Minibinder replacements against a fungal EthD domain protein

The target is an EthD domain-containing protein from leotiomyceta, and the sequence may cover only one domain of it.

Target sequence: MVYNSTVLYPNDEGATFDLKYYVDVHMPIVMKYWSKHGLRGYQLINYDTSFDGSKRYNLGAILTWDSKESIKNAVADEASKNVFQDVPNFTNRRAHFLVGDFVANESHQ

Starting binder, 65 residues: MKLTKKQKEAVEILEEIVKFADDKKKAIIAVKNYLYQLKAQKYTDEDIKDVVEYLKENYEEIKKQ

The predicted pose of the binder on its target:
């Protein structure tokens, strides 16, 4: 059963985020090390606003994995240090991570 | 174990990673991997070592939560 990780990056005062690096450099690193563990792909979102006015996050990543075991194996691979050590190159914040099952998932072309 | 306030903040996030992992070996690898991103947050190598040792020593207690 496919599994999700959602990564949200804080937008508080002083937060920095290099979107071009994230798209052009970081996400290829992620696919390099995690596709073999069952990472299927990702969608990146640059949020315009939040309707409660909080604007806690301005960027998110939706990652789709083959299974819950896929992400468990990915983060427990010592080579995954290469993914996490790259994070300071595009942001000065730690992300908020959510993981979970897709309770309803429909694929259309 | 005596953790600084900053180290305790990291531990709170990492406890969830420990709970998510299948076993102690995988939990500690995942924690170490996650900690590599914290260098931009001014965590020192000693901070990282202390946090990892705390999570190792308290693994069973964390898993019971």
């Amino acid at each position: 059963m496919v599994y999700n990780s959602t990564v949200l990056y804080p937008n508080d005062e002083g937060a920095t985020f290099d979107l071009k690096y994230y798209v052009d450099v970081h996400m290829p690193i992620v696919m390099k090390y995690w596709s073999k563990h069952g990472l299927r792909g990702y969608q990146l979102i640059n949020y315009d606003t939040s309707f409660d006015g909080s604007k806690r996050y301005n960027l998110g990543a939706i990652l789709t994995w083959d299974s819950k075991e896929s992400i468990k194996n990915a983060v427990a691979d010592e080579a995954s240090k290469n993914v996490f050590q790259d994070v300071p190159n595009f942001t000065n914040r730690r992300a908020h991570f959510l993981v979970g099952d897709f309770v309803a998932n429909e694929s259309h072309q | 174990m005596k953790l600084t306030k900053k180290q305790k903040e990291a531990v709170e996030i990492l406890e969830e990673i420990v709970k998510f992992a299948d076993d102690k070996k995988k939990a500690i690898i995942a924690v170490k991997n996650y900690l590599y991103q914290l260098k931009a947050q001014k965590y020192t190598d000693e901070d990282i070592k202390d946090v990892v040792e705390y999570l190792k020593e308290n693994y069973e207690e964390i898993k019971k939560q």

The site combines helical target residues between K68 and P88, loop residues including N92, R93 and R94, and strand residues Y3, F97 and V99. The binder meets it mainly with helix 2, helped by helix 1. All structures and effects on binding here are computed, and none is measured. Each candidate carries replacements in the binder and is compared with the working design, the best so far.

The first candidate carries K26D and N58E. Binder K26, in helix 2, rests on target A76, while N58, in helix 3, has no steady contact. Predicted binding is likely worse than that of the working design. D26 still meets A76 and E58 stays off the interface, but binder F20 loses target Y3. These contacts do not show which replacement is responsible.

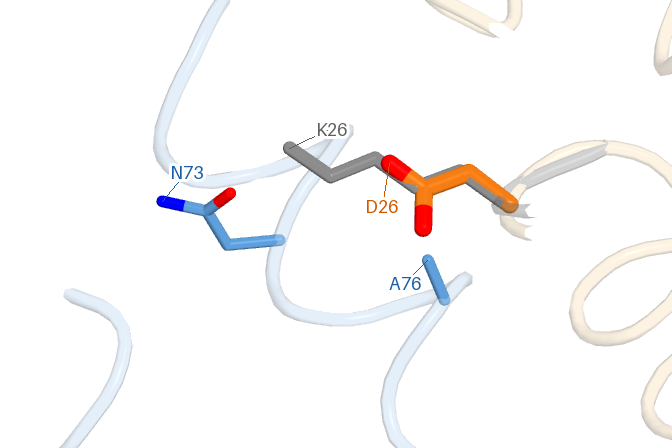
K26D beside target N73 and A76, with the old side chain gray, the new one orange and target residues blue. Here and below, any dashes link polar atoms that lie close in one sampled model; a bond that most other predictions lack is treated as absent in the text.

Next come I13L in helix 1 and L38N in helix 2, where both old residues lie against target R94. The pair compromises predicted affinity. N38 stays on R94, but L13 only grazes it. Binder I29 and Y34 pick up target D77 and R94 respectively, while F20 again loses Y3. Thinner nonpolar cover on the arginine's stem may contribute.

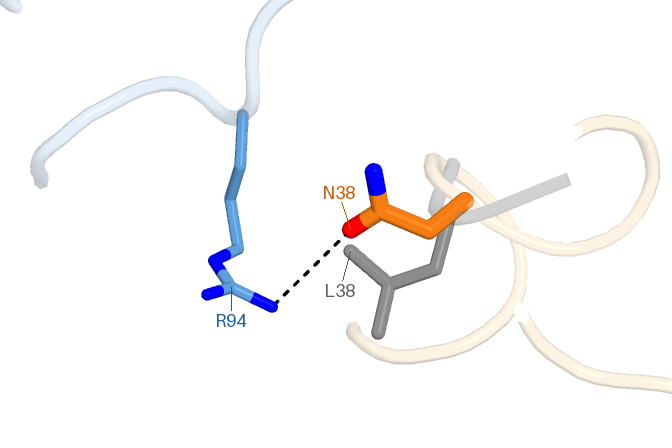
L38N with target R94.

K26E is paired with N33K. Binder K26 touches target A76. N33, in helix 2, hydrogen-bonds to the target backbone at V75, D77 and K81 and nestles against S80 and F84. This one is a drop, predicted to bind far worse. The model cannot place it reliably, so new contacts are unknown. Lysine probably cannot reproduce the bonds of a short amide that both donates and accepts.

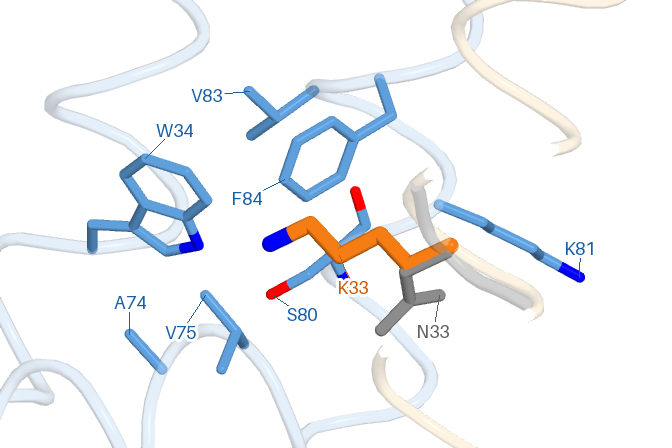
N33K laid onto the earlier design's pose, among target W34, A74, V75, S80, K81, V83 and F84.

N33Q lengthens that backbone-bonding side chain, and A40D replaces a helix 2 alanine lying on target P88. As a result, predicted affinity decreases sharply. Again no dependable pose emerges. One extra carbon may put the amide out of register, or aspartate may be costly against the proline ring.

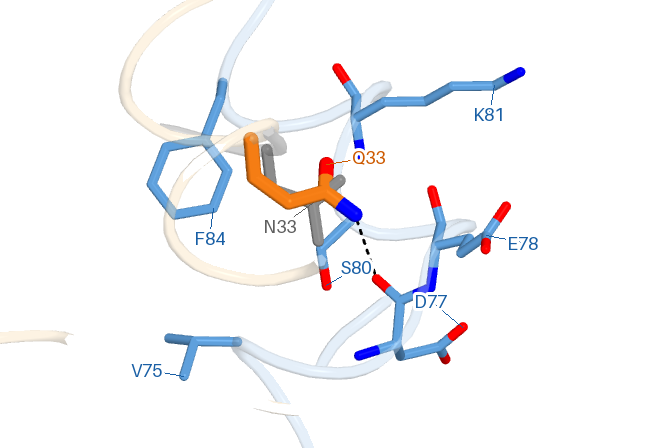
N33Q with target V75, D77, E78, S80, K81 and F84.

A30E and A40S replace two helix 2 alanines, which touch target V75 and P88 respectively. In this model, they appear to leave the binder far worse at binding. Both contacts persist, though binder F20 loses target Y3. Polar groups pressed against nonpolar partners plausibly shed water without gaining bonds in return.

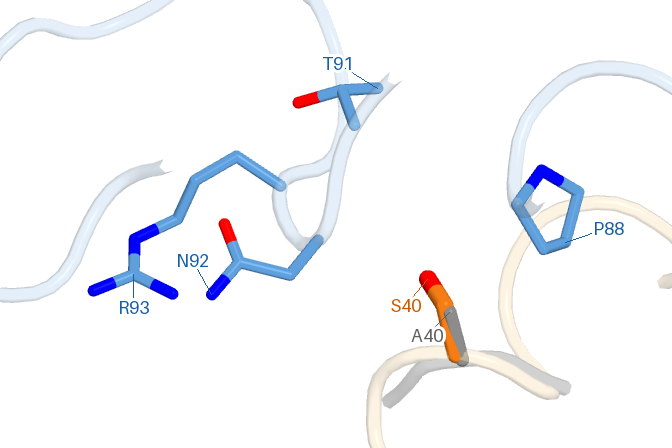
A40S with target P88, T91, N92 and R93.

The next candidate combines I13A, D22Y, A30E and Y43W. Binder I13 contacts target R94, loop residue D22 forms a salt bridge with K72, A30 sits on V75, and loop residue Y43 brushes R94. The predicted outcome is a large loss of affinity, with no trustworthy pose. A30E is a suspect shared with the previous candidate, but removing the salt bridge or shrinking I13 could also matter.

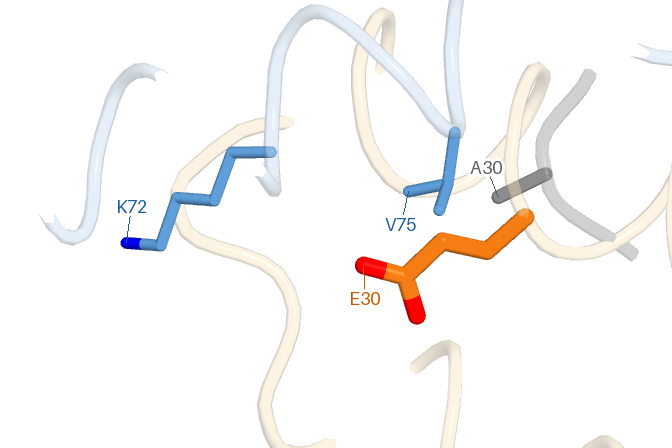
A30E laid onto the earlier design's pose, beside target K72 and V75.

A21M changes a binder loop residue with no steady contact, and Y36L a helix 2 residue lying across target K81, F84 and Q85. Predicted binding is likely better than that of the working design, so both are carried forward. M21 reaches target K72 and V75, L36 keeps the tyrosine's partners, and the binder's F20 backbone gains a hydrogen bond to K72. The added nonpolar packing is a plausible cause, though neither replacement is tested alone.

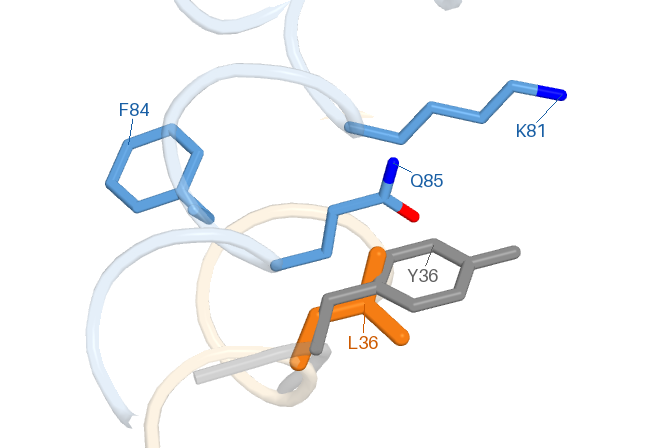
Y36L with target K81, F84 and Q85.

N33R comes with Q41A. Binder N33 holds its backbone bonds, and Q41, in helix 2, now lies against target R93 and R94. The pair severely compromises predicted affinity. R33 bonds to the target backbone at E78 instead and touches E78, K81 and F84. A41 scarcely reaches N92 and R94, and binder Q37 loses F84. The arginine's new bond seems a poor substitute for the asparagine's network, and the smaller residue at 41 may add to the loss.

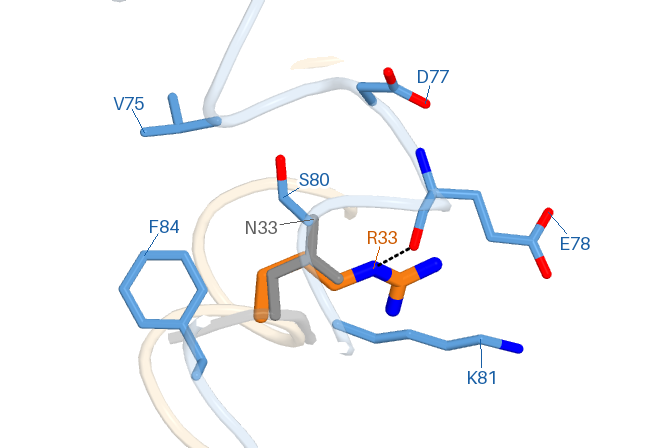
N33R with target V75, D77, E78, S80, K81 and F84.

F20I, K26R, L36A and Q37E enter together. Binder F20, in helix 1, fits among target Y3, K68, I71, K72 and V99. K26 touches A76, L36 covers K81, F84 and Q85, and Q37, in helix 2, meets F84 and V87. This is a drop, with far weaker modelled binding. I20 only skims K72, A36 retains just K81, and E37 keeps its partners. R26 gains a salt bridge to target E69 and a hydrogen bond to N73, but approaches the like-charged K72. Binder N33 also loses its bond to K81. The new polar contacts apparently cannot repay the lost packing.

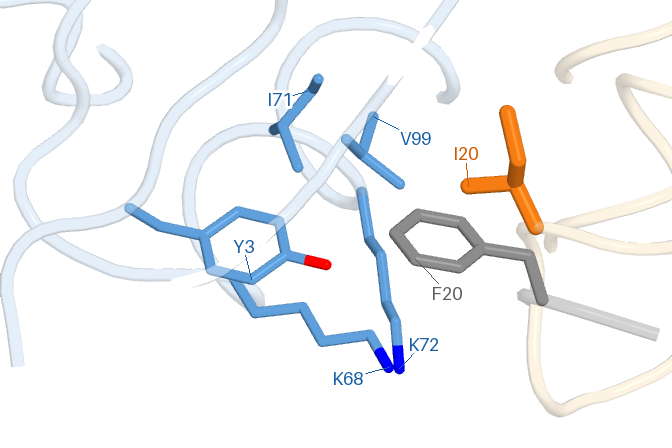
F20I with target Y3, K68, I71, K72 and V99.

Y34M and Q41E both fall in helix 2. Binder Y34 by now only brushes target F84, R94 and A95, while Q41 rests on R93 and R94. As a result of the pair, predicted affinity increases, and both join the working design. M34 settles against target F84 and F97. E41 keeps both arginines and adds a salt bridge and a backbone hydrogen bond to R94. A flexible nonpolar chain likely suits the aromatic patch, and an acid the basic loop.

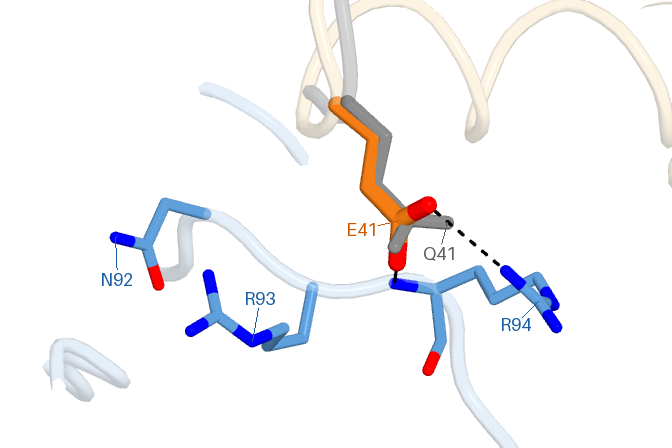
Q41E with target N92, R93 and R94.

M21F and L38D follow. Binder M21 contacts target K72 and V75, and L38 contacts R94. In this model, the candidate appears worse at binding. F21 adds A76, D38 forms a salt bridge with R94, and binder K26 bonds to N73. However, binder Q37 loses a bond it had acquired to the target's A95 backbone, and A40 leaves P88 and N92. The local gains may come at the price of unseating this end of helix 2.

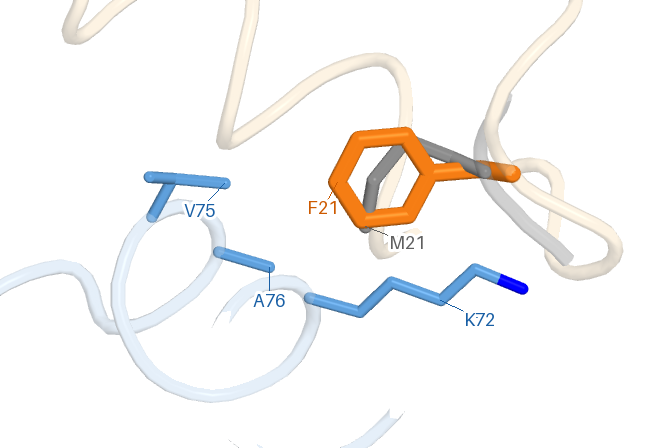
M21F with target K72, V75 and A76.

Another candidate combines F20L, M21R, L36M and L38F. Binder F20 fills its pocket by target Y3 and V99, M21 touches K72 and V75, L36 spans K81, F84 and Q85, and L38 meets R94. The predicted outcome is a steep loss of affinity. L20 hardly reaches even K72, R21 loses V75, M36 loses K81, and F38 stays on R94. The salt bridge from binder D22 to K72 also disappears. As with isoleucine, a smaller branched residue seems unable to stand in for the ring at 20.

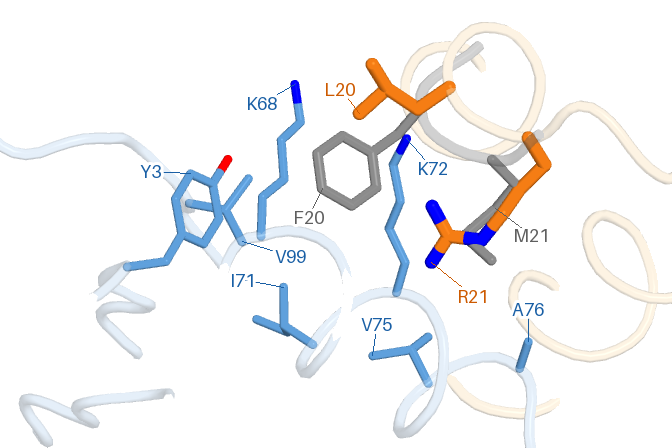
F20L and M21R with target Y3, K68, I71, K72, V75, A76 and V99.

F20M, N33R, L36I and Q37P replace the binder's pocket-filling ring, its backbone-bonding asparagine, the leucine over target F84, and a glutamine that touches V87 and bonds to the A95 backbone. Predicted binding is likely far worse than that of the working design. No reliable pose is found. Both apparent anchors change at once, and proline probably disrupts helix 2.

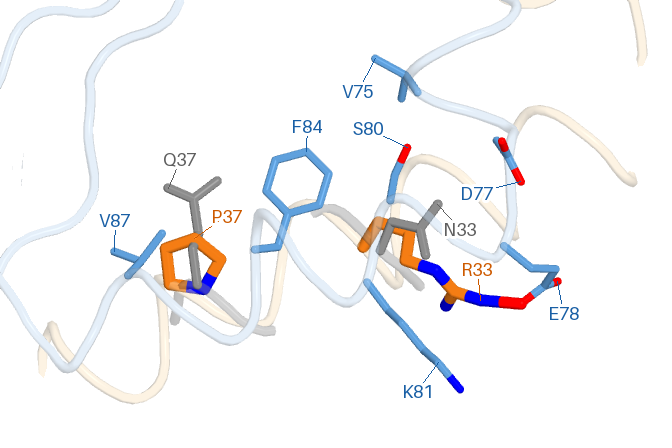
N33R and Q37P with target V75, D77, E78, S80, K81, F84 and V87.

K26D and L38N return together, at binder positions touching target A76 and R94. The pair largely spares predicted affinity, and the working design stays. Both contacts remain, although the F20 backbone bond to K72 and the E41 salt bridge to R94 are lost. Their earlier setbacks may therefore reflect the accompanying N58E and I13L, or the different background.

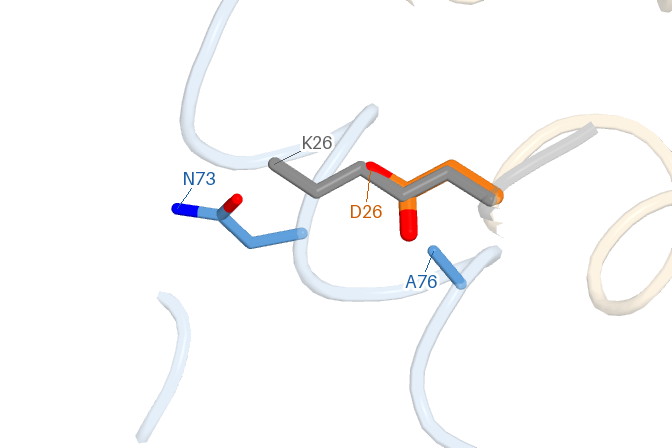
K26D with target N73 and A76.

The next set is L35A, L38E, K42G and I62V. Binder L38 lies against target R94, while L35 in helix 2, K42 in a loop and I62 in helix 3 have no steady contact. This is a keeper, predicted to bind better, and all four are carried forward. E38 both packs against R94 and forms a salt bridge with it, while E41 gives up its own bridge and Q37 its bond to A95. Binder M34 gains V75, and D22 packs against K72. Glutamate, longer than aspartate, may supply charge while still covering the arginine's stem. The other three remain off the interface but could contribute indirectly.

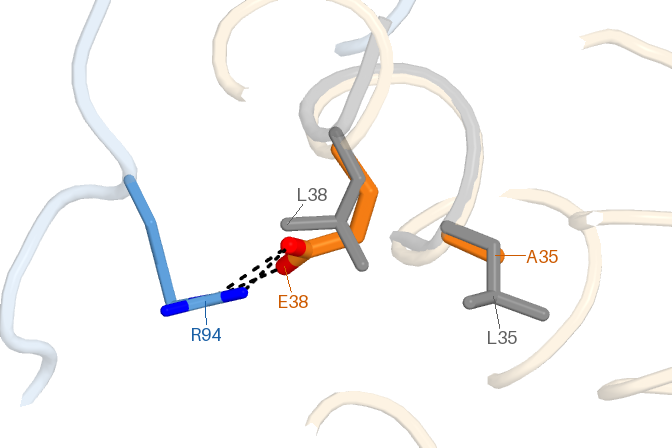
L38E and L35A with target R94.

Q37A and E41L are tried together. Binder Q37 touches target F84 and V87, and E41 lies on R93 and R94 and bonds to the R94 backbone. With these replacements, predicted affinity roughly holds, and neither is adopted. A37 and L41 keep the packing, but the hydrogen bond goes. With E38 pairing with R94, bulk may be enough at 41.

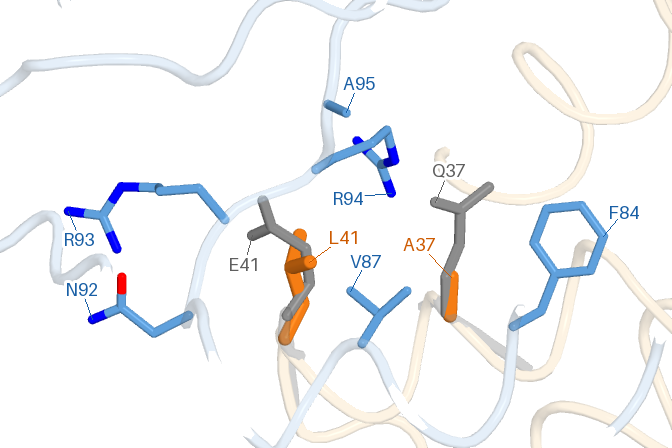
E41L and Q37A with target F84, V87, N92, R93, R94 and A95.

I13V and Q37T shorten binder residues that touch target R94 and the F84 and V87 pair, respectively. In this model, the binder appears no better or worse at binding, so the working design stands. V13 and T37 retain those partners, while binder D22 loses its packing on K72. Both positions seem to tolerate a smaller side chain.

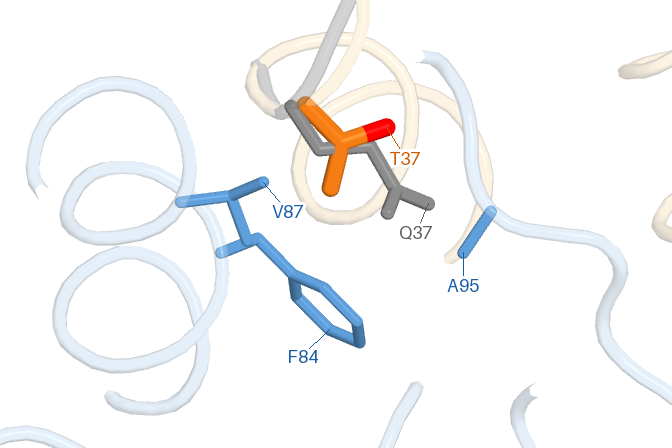
Q37T with target F84, V87 and A95.

The best design overall carries A21M, Y34M, L35A, Y36L, L38E, Q41E, K42G and I62V. It is predicted to bind far better than the start, with a confidently modelled interface.

Final binder: MKLTKKQKEAVEILEEIVKFMDDKKKAIIAVKNMALQEKAEGYTDEDIKDVVEYLKENYEEVKKQ

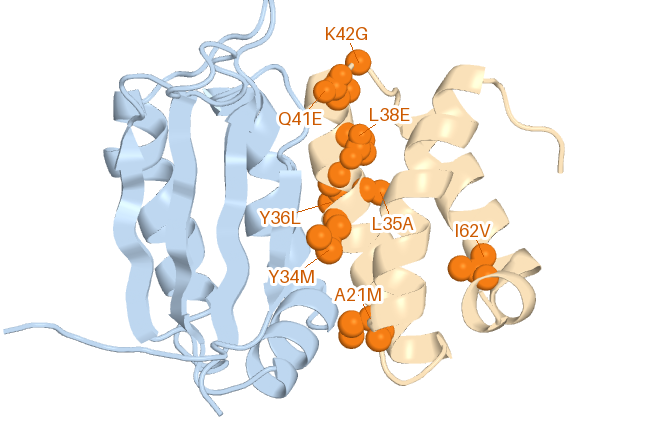
The whole final complex, with the target pale blue, the binder pale orange and side chains that differ from the start as orange spheres.

Because replacements always come in groups, the preferences are inferences. The predictions favor two binder anchors: phenylalanine at 20, in the pocket of target Y3, K68, I71, K72 and V99, and asparagine at 33, bonded to the target backbone at V75, D77 and K81. Around them they favor methionine at 21 and 34 and leucine at 36, covering target V75, F84 and F97, with alanine at 30 and 40 against V75 and P88. Acids suit the basic residues, with binder D22 facing K72 and E38 facing R94. Position 41 accepts glutamate or leucine, 13 isoleucine or valine, and 37 small residues as well as glutamine.

The predictions argue against losing the ring at 20, lengthening 33, placing polar groups at 30 or 40, putting proline in helix 2, and gaining a salt bridge at the expense of packing.